Designing a nanobody against an alligator NLRP3-like protein

The surface our nanobody covers is mostly helical: a long stretch near the end of the target chain, part of a neighbouring helix, and a loop at the edge. It belongs to NACHT, LRR and PYD domains-containing protein 3-like isoform X4, from Alligator mississippiensis.

Here is the target, possibly a single domain of that protein: MSMDRRCADLESSLKHLGKAELKEFKVKLNKYKPQGGFQPVLWSELESADTLDIVRVLRGHFVEPYALQVAADIMALINKKDLESTLRQAHDLISIEAVQLR

And here is the starting nanobody: QVQLVESGGGLVQAGGSLRLSCAASGSSFPIKLMGWYRQAPGKQRDFLAVIGSTGITKYADSVKGRFTISRDNAKNTAYLQMNSLKVEDTAVYYCAAVTAPDIGLIYWGQGTQVTVSS

The predicted pose of the binder on its target:
């Protein structure tokens, strides 16, 4: 249940982007330099991608919760502060669950 | 390399209050998660509270309503306000900073003693 909500947060956030904003998101994601242990996303994976394709790319490249942080970072770069905040809150929740009690 | 400095521990009477602080140094960005744990002699380390960089919190049931975690992102500092203290709260209190939860990168403070006397 919490996993399904986190997937919905990523997908629903991206669906709020208009066509120009989605293109800008793709450009920034292609240039994004991830933390160690993760590979950059190639333009060939993004060029023809729709929203669901981008969700799959993010989850496949970065897994959760890191995919949420990457998406939030990119929303900040394209000046979508409300979407950034939503994604950072989702990342906090999943991160808290992952590190609790240890 | 993150270093954590806890402060605010000490001796307090039952029913009293203490405020613990944990200042993180060595990071130019806000720490992702900051939390508090405690360990009494002969017991396991217990989770108390955690706060994310957006202010989202979680508390152990044993301290809900009595303890409040907060943070100042500009100072990379977390606080634990402990009210209505009980003798059972006597423990060493540890700060934790999770800088990269996605790879399990956690830093711990050395702990501060809290002793609650009846």
């Amino acid at each position: 249940m919490s996993m399904d909500r986190r997937c919905a947060d990523l997908e629903s956030s991206l669906k709020h982007l208009g066509k120009a904003e989605l293109k800008e998101f793709k450009v920034k994601l292609n240039k994004y330099k991830p933390q160690g242990g993760f590979q950059p996303v190639l333009w060939s994976e993004l060029e023809s991608a729709d929203t669901l394709d981008i969700v799959r790319v993010l989850r496949g490249h970065f897994v959760e919760p890191y995919a949420l942080q990457v998406a939030a970072d990119i929303m900040a770069l394209i000046n979508k502060k409300d979407l950034e905040s939503t994604l950072r809150q989702a990342h906090d929740l999943i991160s808290i669950e992952a590190v609790q009690l240890r | 390399q993150v270093q954590l400095v806890e402060s605010g521990g000490g001796l307090v009477q039952a029913g009293g209050s203490l405020r613990l602080s944990c200042a993180a140094s060595g990071s130019s960005f806000p720490i992702k998660l900051m939390g508090w744990y405690r360990q009494a002699p002969g017991k396991q380390r217990d989770f108390l509270a955690v706060i994310g960089s957006t202010g989202i919190t979680k508390y152990a049931d044993s301290v809900k309503g009595r303890f409040t975690i907060s943070r100042d992102n500009a100072k990379n500092t977390a606080y634990l306000q402990m009210n209505s203290l009980k003798v059972e709260d006597t423990a060493v209190y540890y700060c934790a900073a999770v800088t990269a939860p996605d790879i399990g990168l956690i830093y711990w403070g050395q702990g501060t003693q809290v002793t609650v006397s009846s």

However believable they look, all structures and binding effects here are computed, not measured. Numbering runs sequentially along each chain, without an antibody scheme. Edits are always in the binder, and each design builds on the best so far, which we call the baseline.

We begin with Leu33Ile + Gly52Ala. Leu33, in CDR1, rests on target Ser95, Ile96 and Val99, while Gly52, in CDR2, grazes target Asp92 and Ile96. The modelled interaction gets much weaker, so we keep the starting design. No reliable pose emerges, leaving only a guess that the new side chains fit poorly against the helix.

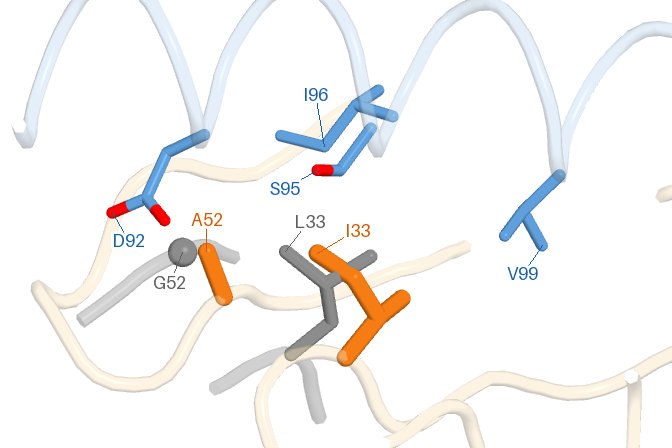
Leu33Ile + Gly52Ala, with old side chains in gray, new ones in orange, and target Asp92, Ser95, Ile96 and Val99 in blue. Only one of the repeated predictions is pictured each time, with dashes for its possible hydrogen bonds; the description keeps to bonds found in a majority of the models.

Now take Val50Phe + Lys58Tyr, in CDR2. Both original residues touch target Ile96, and the lysine hydrogen-bonds to target Gln100. Predicted binding is about the same, and the baseline stays. The phenylalanine meets target Val99, while the tyrosine keeps the lysine's packing without its hydrogen bond. Gains and losses may cancel.

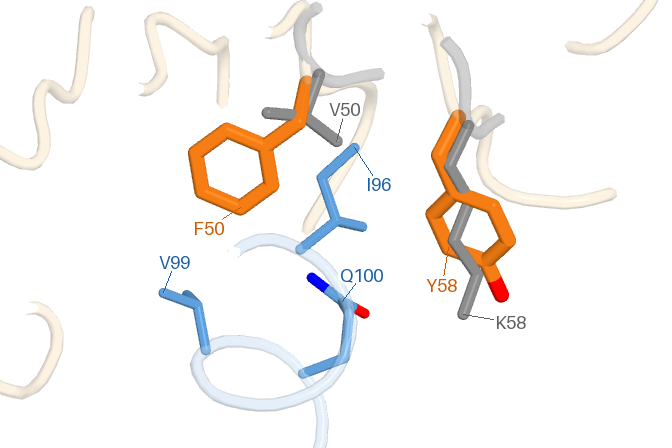
Val50Phe + Lys58Tyr beside target Ile96, Val99 and Gln100.

Leu33Val + Ser53Asn changes the leucine lying on the helix and a CDR2 serine whose backbone bonds to target Asp92. This is predicted to diminish binding, and we drop it. Both replacements keep those contacts, but binder Thr54 loses target Gln89. Perhaps the shorter valine makes the nanobody sit differently.

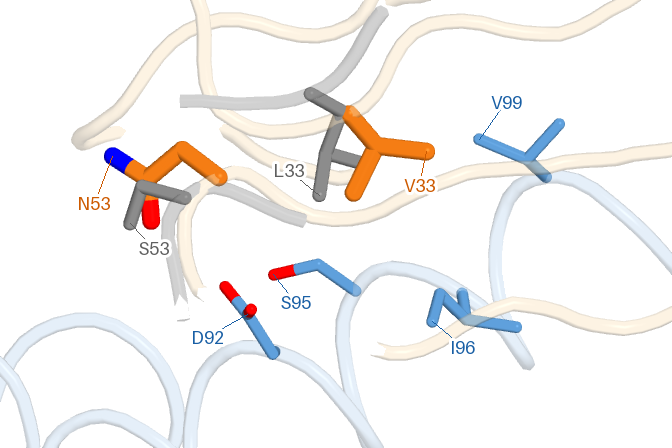
Leu33Val + Ser53Asn with target Asp92, Ser95, Ile96 and Val99.

Phe29Leu + Leu105Lys alters residues in CDR1 and CDR3 that have no consistent target contact. The pair is predicted to stabilize the complex and becomes the baseline. Leu29 now leans on Gln35 in the target's loop, whereas Lys105 only brushes target Arg102. The loop contact is a plausible reason, though we cannot separate the edits.

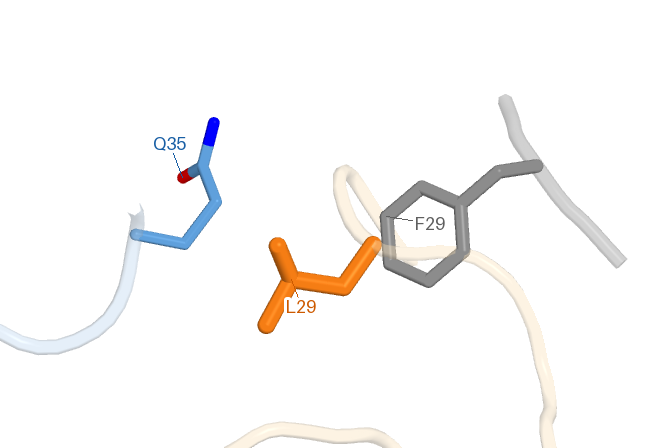
Phe29Leu near target Gln35, with the old binder laid onto the new pose.

In CDR3, consider Ala100Val + Pro101Val. The alanine just reaches target Gln69 and His91, and the proline now lies against target Gln35, Gly36, Phe38 and Tyr66. The modelled interaction gets stronger, and both edits carry forward. Val100 nestles against target Tyr66, Gln69 and His91, while Val101 retains Gln35 and Tyr66. Filling the space between the helices may outweigh a lost hydrogen bond from binder Lys32 to target His91.

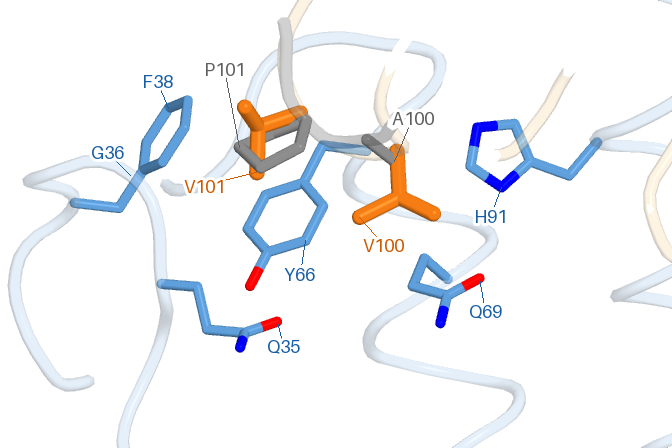
Ala100Val + Pro101Val among target Gln35, Gly36, Phe38, Tyr66, Gln69 and His91.

Pro30Glu + Val98Leu replaces a CDR1 proline that skims target Gln35 and a CDR3 valine that skims target Val99. Modelled binding hardly moves, so neither edit stays. Glu30 bonds to target Gln69 and, through its backbone, to Gln35, while Leu98 presses on target Val99. The added contacts do not explain the flat result.

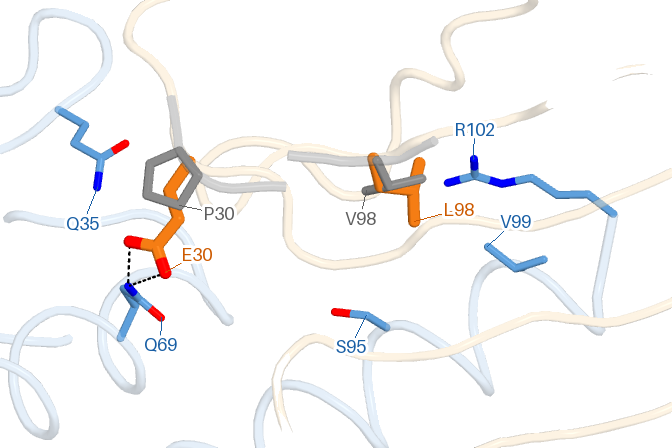
Pro30Glu + Val98Leu with target Gln35, Gln69, Ser95, Val99 and Arg102.

Pro30Ser + Ile103Val changes that same proline and a CDR3 isoleucine, which covers target Pro65, Ser95 and Ala98 and bonds through its backbone to Arg102. The design is predicted to boost binding, and we adopt it. Ser30 hydrogen-bonds to target Gln35 through both backbone and side chain, which proline cannot do with either as donor. Val103 keeps the packing but gives up the bond. A firmer hold on the loop may be the reason.

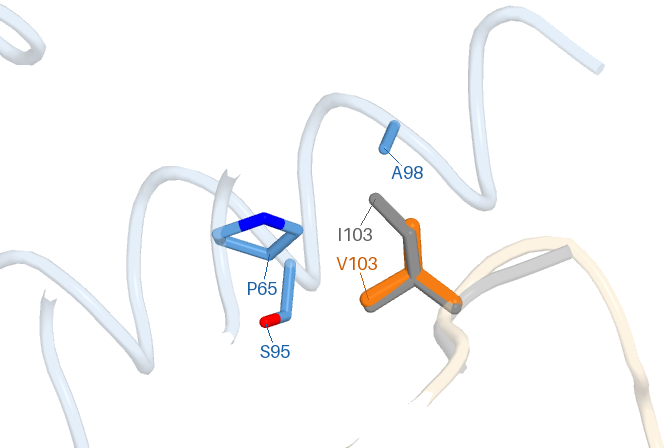
Ile103Val against target Pro65, Ser95 and Ala98.

Next comes Ser53Glu + Ile56Val, in CDR2. The serine now bonds to target Asp92 through both backbone and hydroxyl, and the isoleucine touches target Gln89, Asp92 and Leu93. These edits are predicted to destabilize the complex and are left behind. Val56 keeps its neighbours and adds target Ile96, but Glu53 swaps the hydroxyl bond for a negative charge beside Asp92. Repulsion is a likely cost.

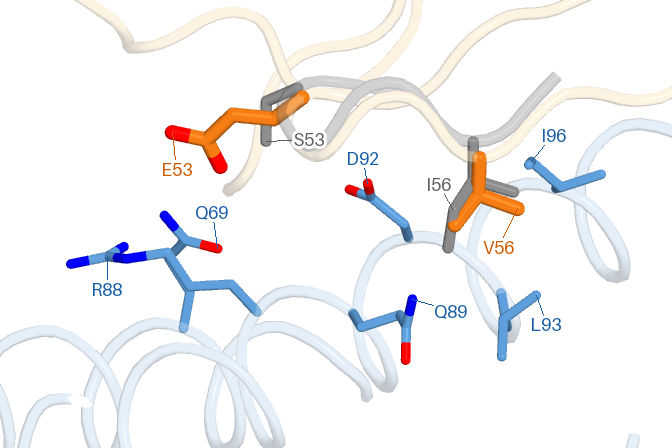
Ser53Glu + Ile56Val near target Arg88, Gln89, Asp92, Leu93 and Ile96.

What about Ser30Pro + Val101Ala? The serine holds target Gln35, and the valine contacts target Gln35, Phe38 and Tyr66. The modelled interaction gets weaker, so the baseline stands. Proline loses the hydrogen bonds, and alanine reaches only Tyr66. Both edits seem to loosen the hold on the target's loop.

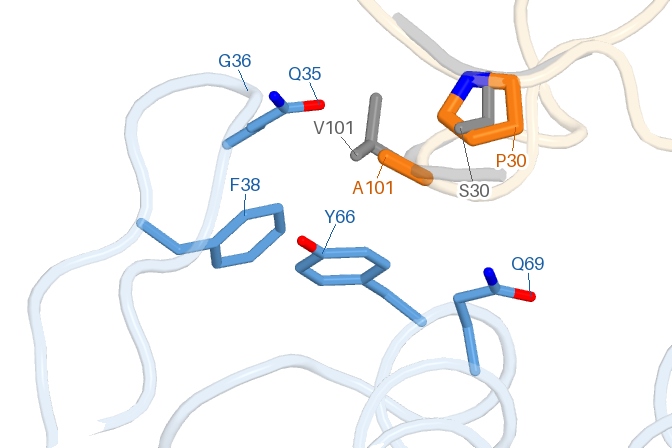
Ser30Pro + Val101Ala with target Gln35, Gly36, Phe38, Tyr66 and Gln69.

Val98Gly + Val101Asn exchanges two valines, one grazing target Val99, the other set against the target's loop and Tyr66. This is predicted to diminish binding sharply, and we discard it. Neither replacement keeps a steady contact, the pose shifts, and binder Leu29 and Ser30 leave target Gln35. Flexible glycine and polar asparagine may together unsettle CDR3.

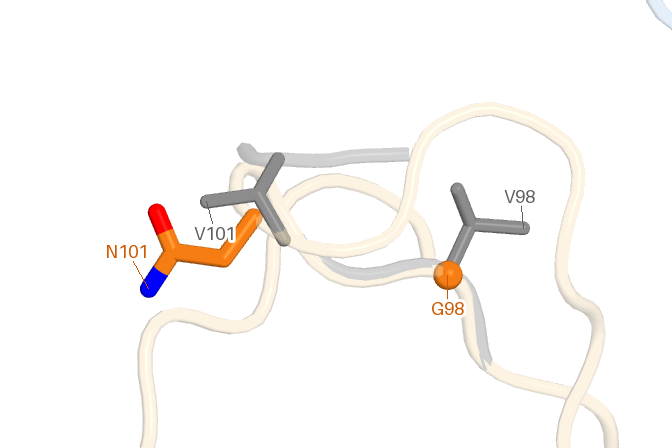
Val98Gly + Val101Asn, with the old binder laid onto the new pose and no target residue close enough to draw.

In CDR1 we have Lys32Ser + Leu33His. The lysine forms a salt bridge with target Asp92, touches His91 and bonds to the backbone of Arg88, while the leucine covers target Ser95, Ile96 and Val99. The modelled interaction becomes far weaker, and the baseline holds. Ser32 scarcely reaches the helix, while His33 bonds to the backbone of target Asp92 and Ile96. Those bonds probably cannot repay losing a salt bridge and putting a polar ring on a greasy patch.

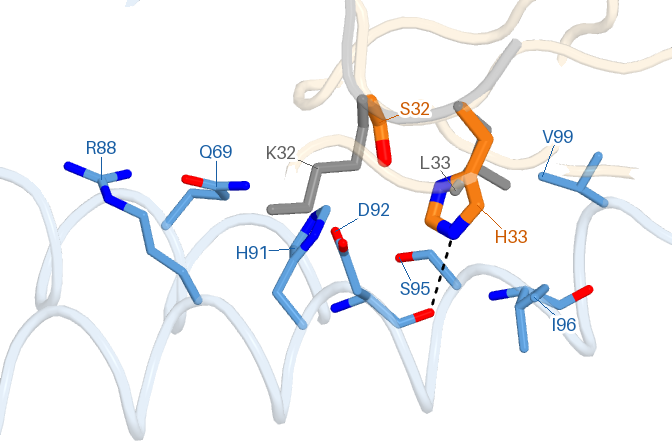
Lys32Ser + Leu33His along target Arg88, His91, Asp92, Ser95, Ile96 and Val99.

Val100Leu + Ile106Leu edits the valine seated on target Tyr66, Gln69 and His91, and a CDR3 isoleucine that brushes target Val99. The pair is predicted to destabilize the complex and is not kept. Leu106 remains peripheral, Leu100 loses target His91, and binder Leu29 slips off target Gln35. Leucine may be too long for the space that valine fills.

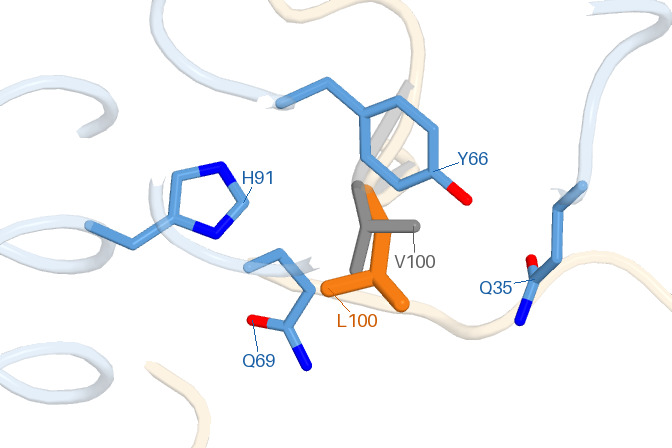
Val100Leu beside target Gln35, Tyr66, Gln69 and His91.

Gly52Lys + Ile56Thr changes the glycine just next to target Asp92 and the isoleucine spanning target Gln89, Asp92 and Leu93. Predicted binding diminishes greatly, so we stay with the baseline. The nanobody takes a different pose, with Lys52 on target Val99 and Thr56 lacking a steady partner. As with alanine earlier, there may be no room for a side chain at position 52.

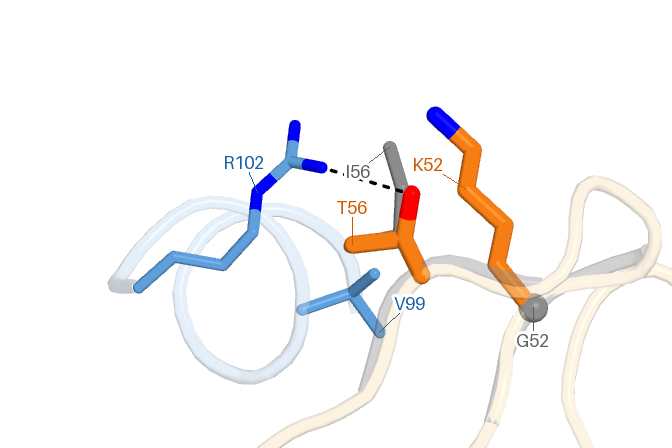
Gly52Lys + Ile56Thr near target Val99 and Arg102, with the old binder laid onto the new pose.

Leu29Phe + Val101Pro restores two starting residues, where leucine touches target Gln35 and valine touches target Gln35, Phe38 and Tyr66. The modelled interaction gets weaker, and we set the design aside. Proline keeps those neighbours and adds target Gly36, but Phe29 has no steady contact and binder Ser30 loses its bonds to Gln35. This suggests that the residues facing the loop work together.

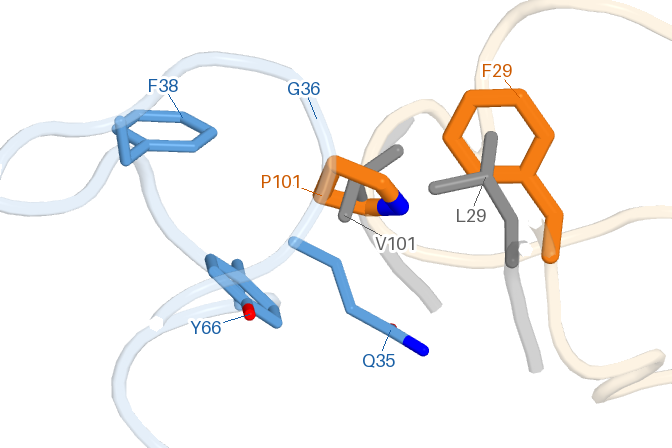
Leu29Phe + Val101Pro with target Gln35, Gly36, Phe38 and Tyr66.

Ser53Gly + Thr54Leu replaces two CDR2 residues that each bond to target Asp92, the threonine also touching target Arg88 and Gln89. It is predicted to destabilize the complex severely, and the baseline remains. Leu54 preserves the packing and backbone bond, but Gly53 hardly meets Asp92 and both hydroxyl bonds vanish. The aspartate is probably left short of polar partners.

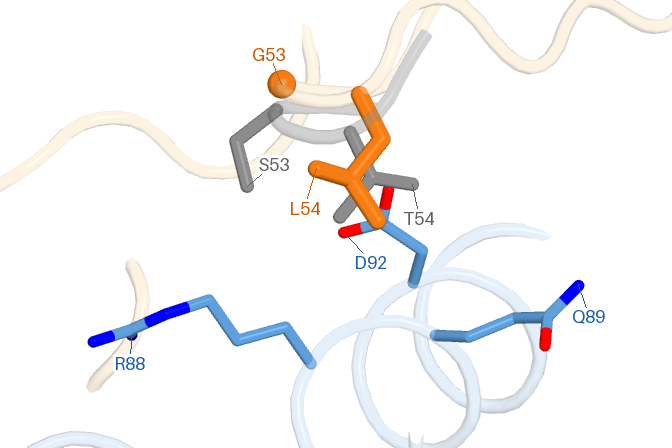
Ser53Gly + Thr54Leu beside target Arg88, Gln89 and Asp92.

Leu33Phe + Ser53Asn revisits the leucine on target Ser95, Ile96 and Val99 and the serine on target Asp92. The modelled interaction gets much weaker, and neither edit is kept. Phe33 spreads onto Asp92, Asn53 has no steady contact, and binder Thr54 loses its backbone bond to that aspartate. The bulky ring may push CDR2 away.

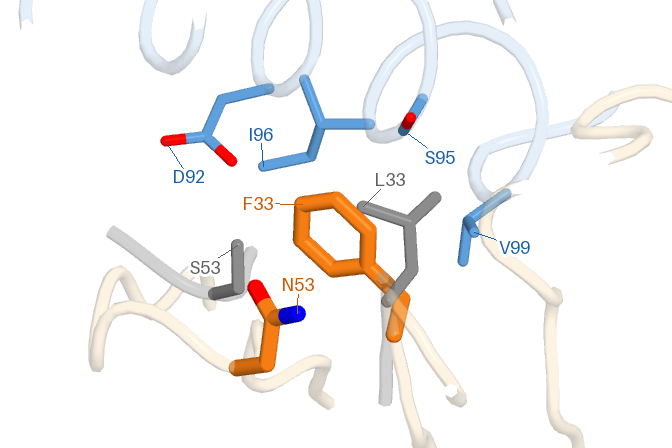
Leu33Phe + Ser53Asn with target Asp92, Ser95, Ile96 and Val99.

The best design overall carries Phe29Leu + Pro30Ser + Ala100Val + Pro101Val + Ile103Val + Leu105Lys, and its modelled interaction is much stronger than at the start, with a confidently predicted interface.

Its sequence is: QVQLVESGGGLVQAGGSLRLSCAASGSSLSIKLMGWYRQAPGKQRDFLAVIGSTGITKYADSVKGRFTISRDNAKNTAYLQMNSLKVEDTAVYYCAAVTVVDVGKIYWGQGTQVTVSS

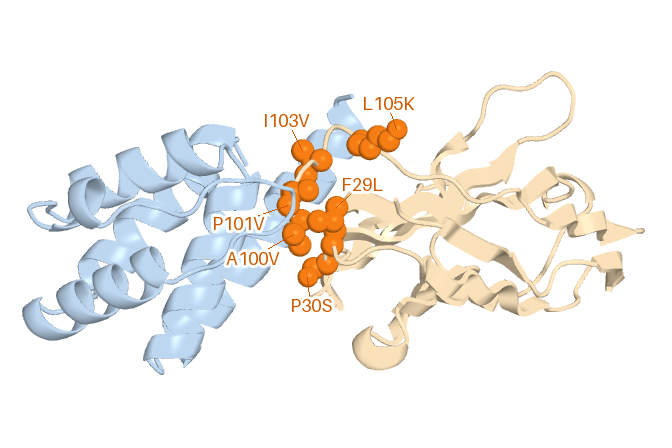
The final complex, with the target pale blue, the binder pale orange, and side chains that differ from the start as orange spheres.

So what does this target want? Because edits come in pairs, each preference is an inference. Around target Asp92, the predictions favor a positive charge and small hydroxyl groups, supplied by binder Lys32, Ser53 and Thr54. Along the helix's hydrophobic face they favor binder Leu33 and Ile56, with Gly52 leaving room. Binder valines at 100, 101 and 103 suit the surface around target Pro65 and Tyr66, while binder Leu29 and Ser30 offer packing and hydrogen bonds to target Gln35.

The predictions argue against an acid beside target Asp92, removing its polar partners, reshaping binder Leu33, or adding a side chain at binder position 52. In CDR3, they disfavor a longer leucine at 100 and alanine, proline or asparagine at 101, preferring compact, branched, nonpolar side chains.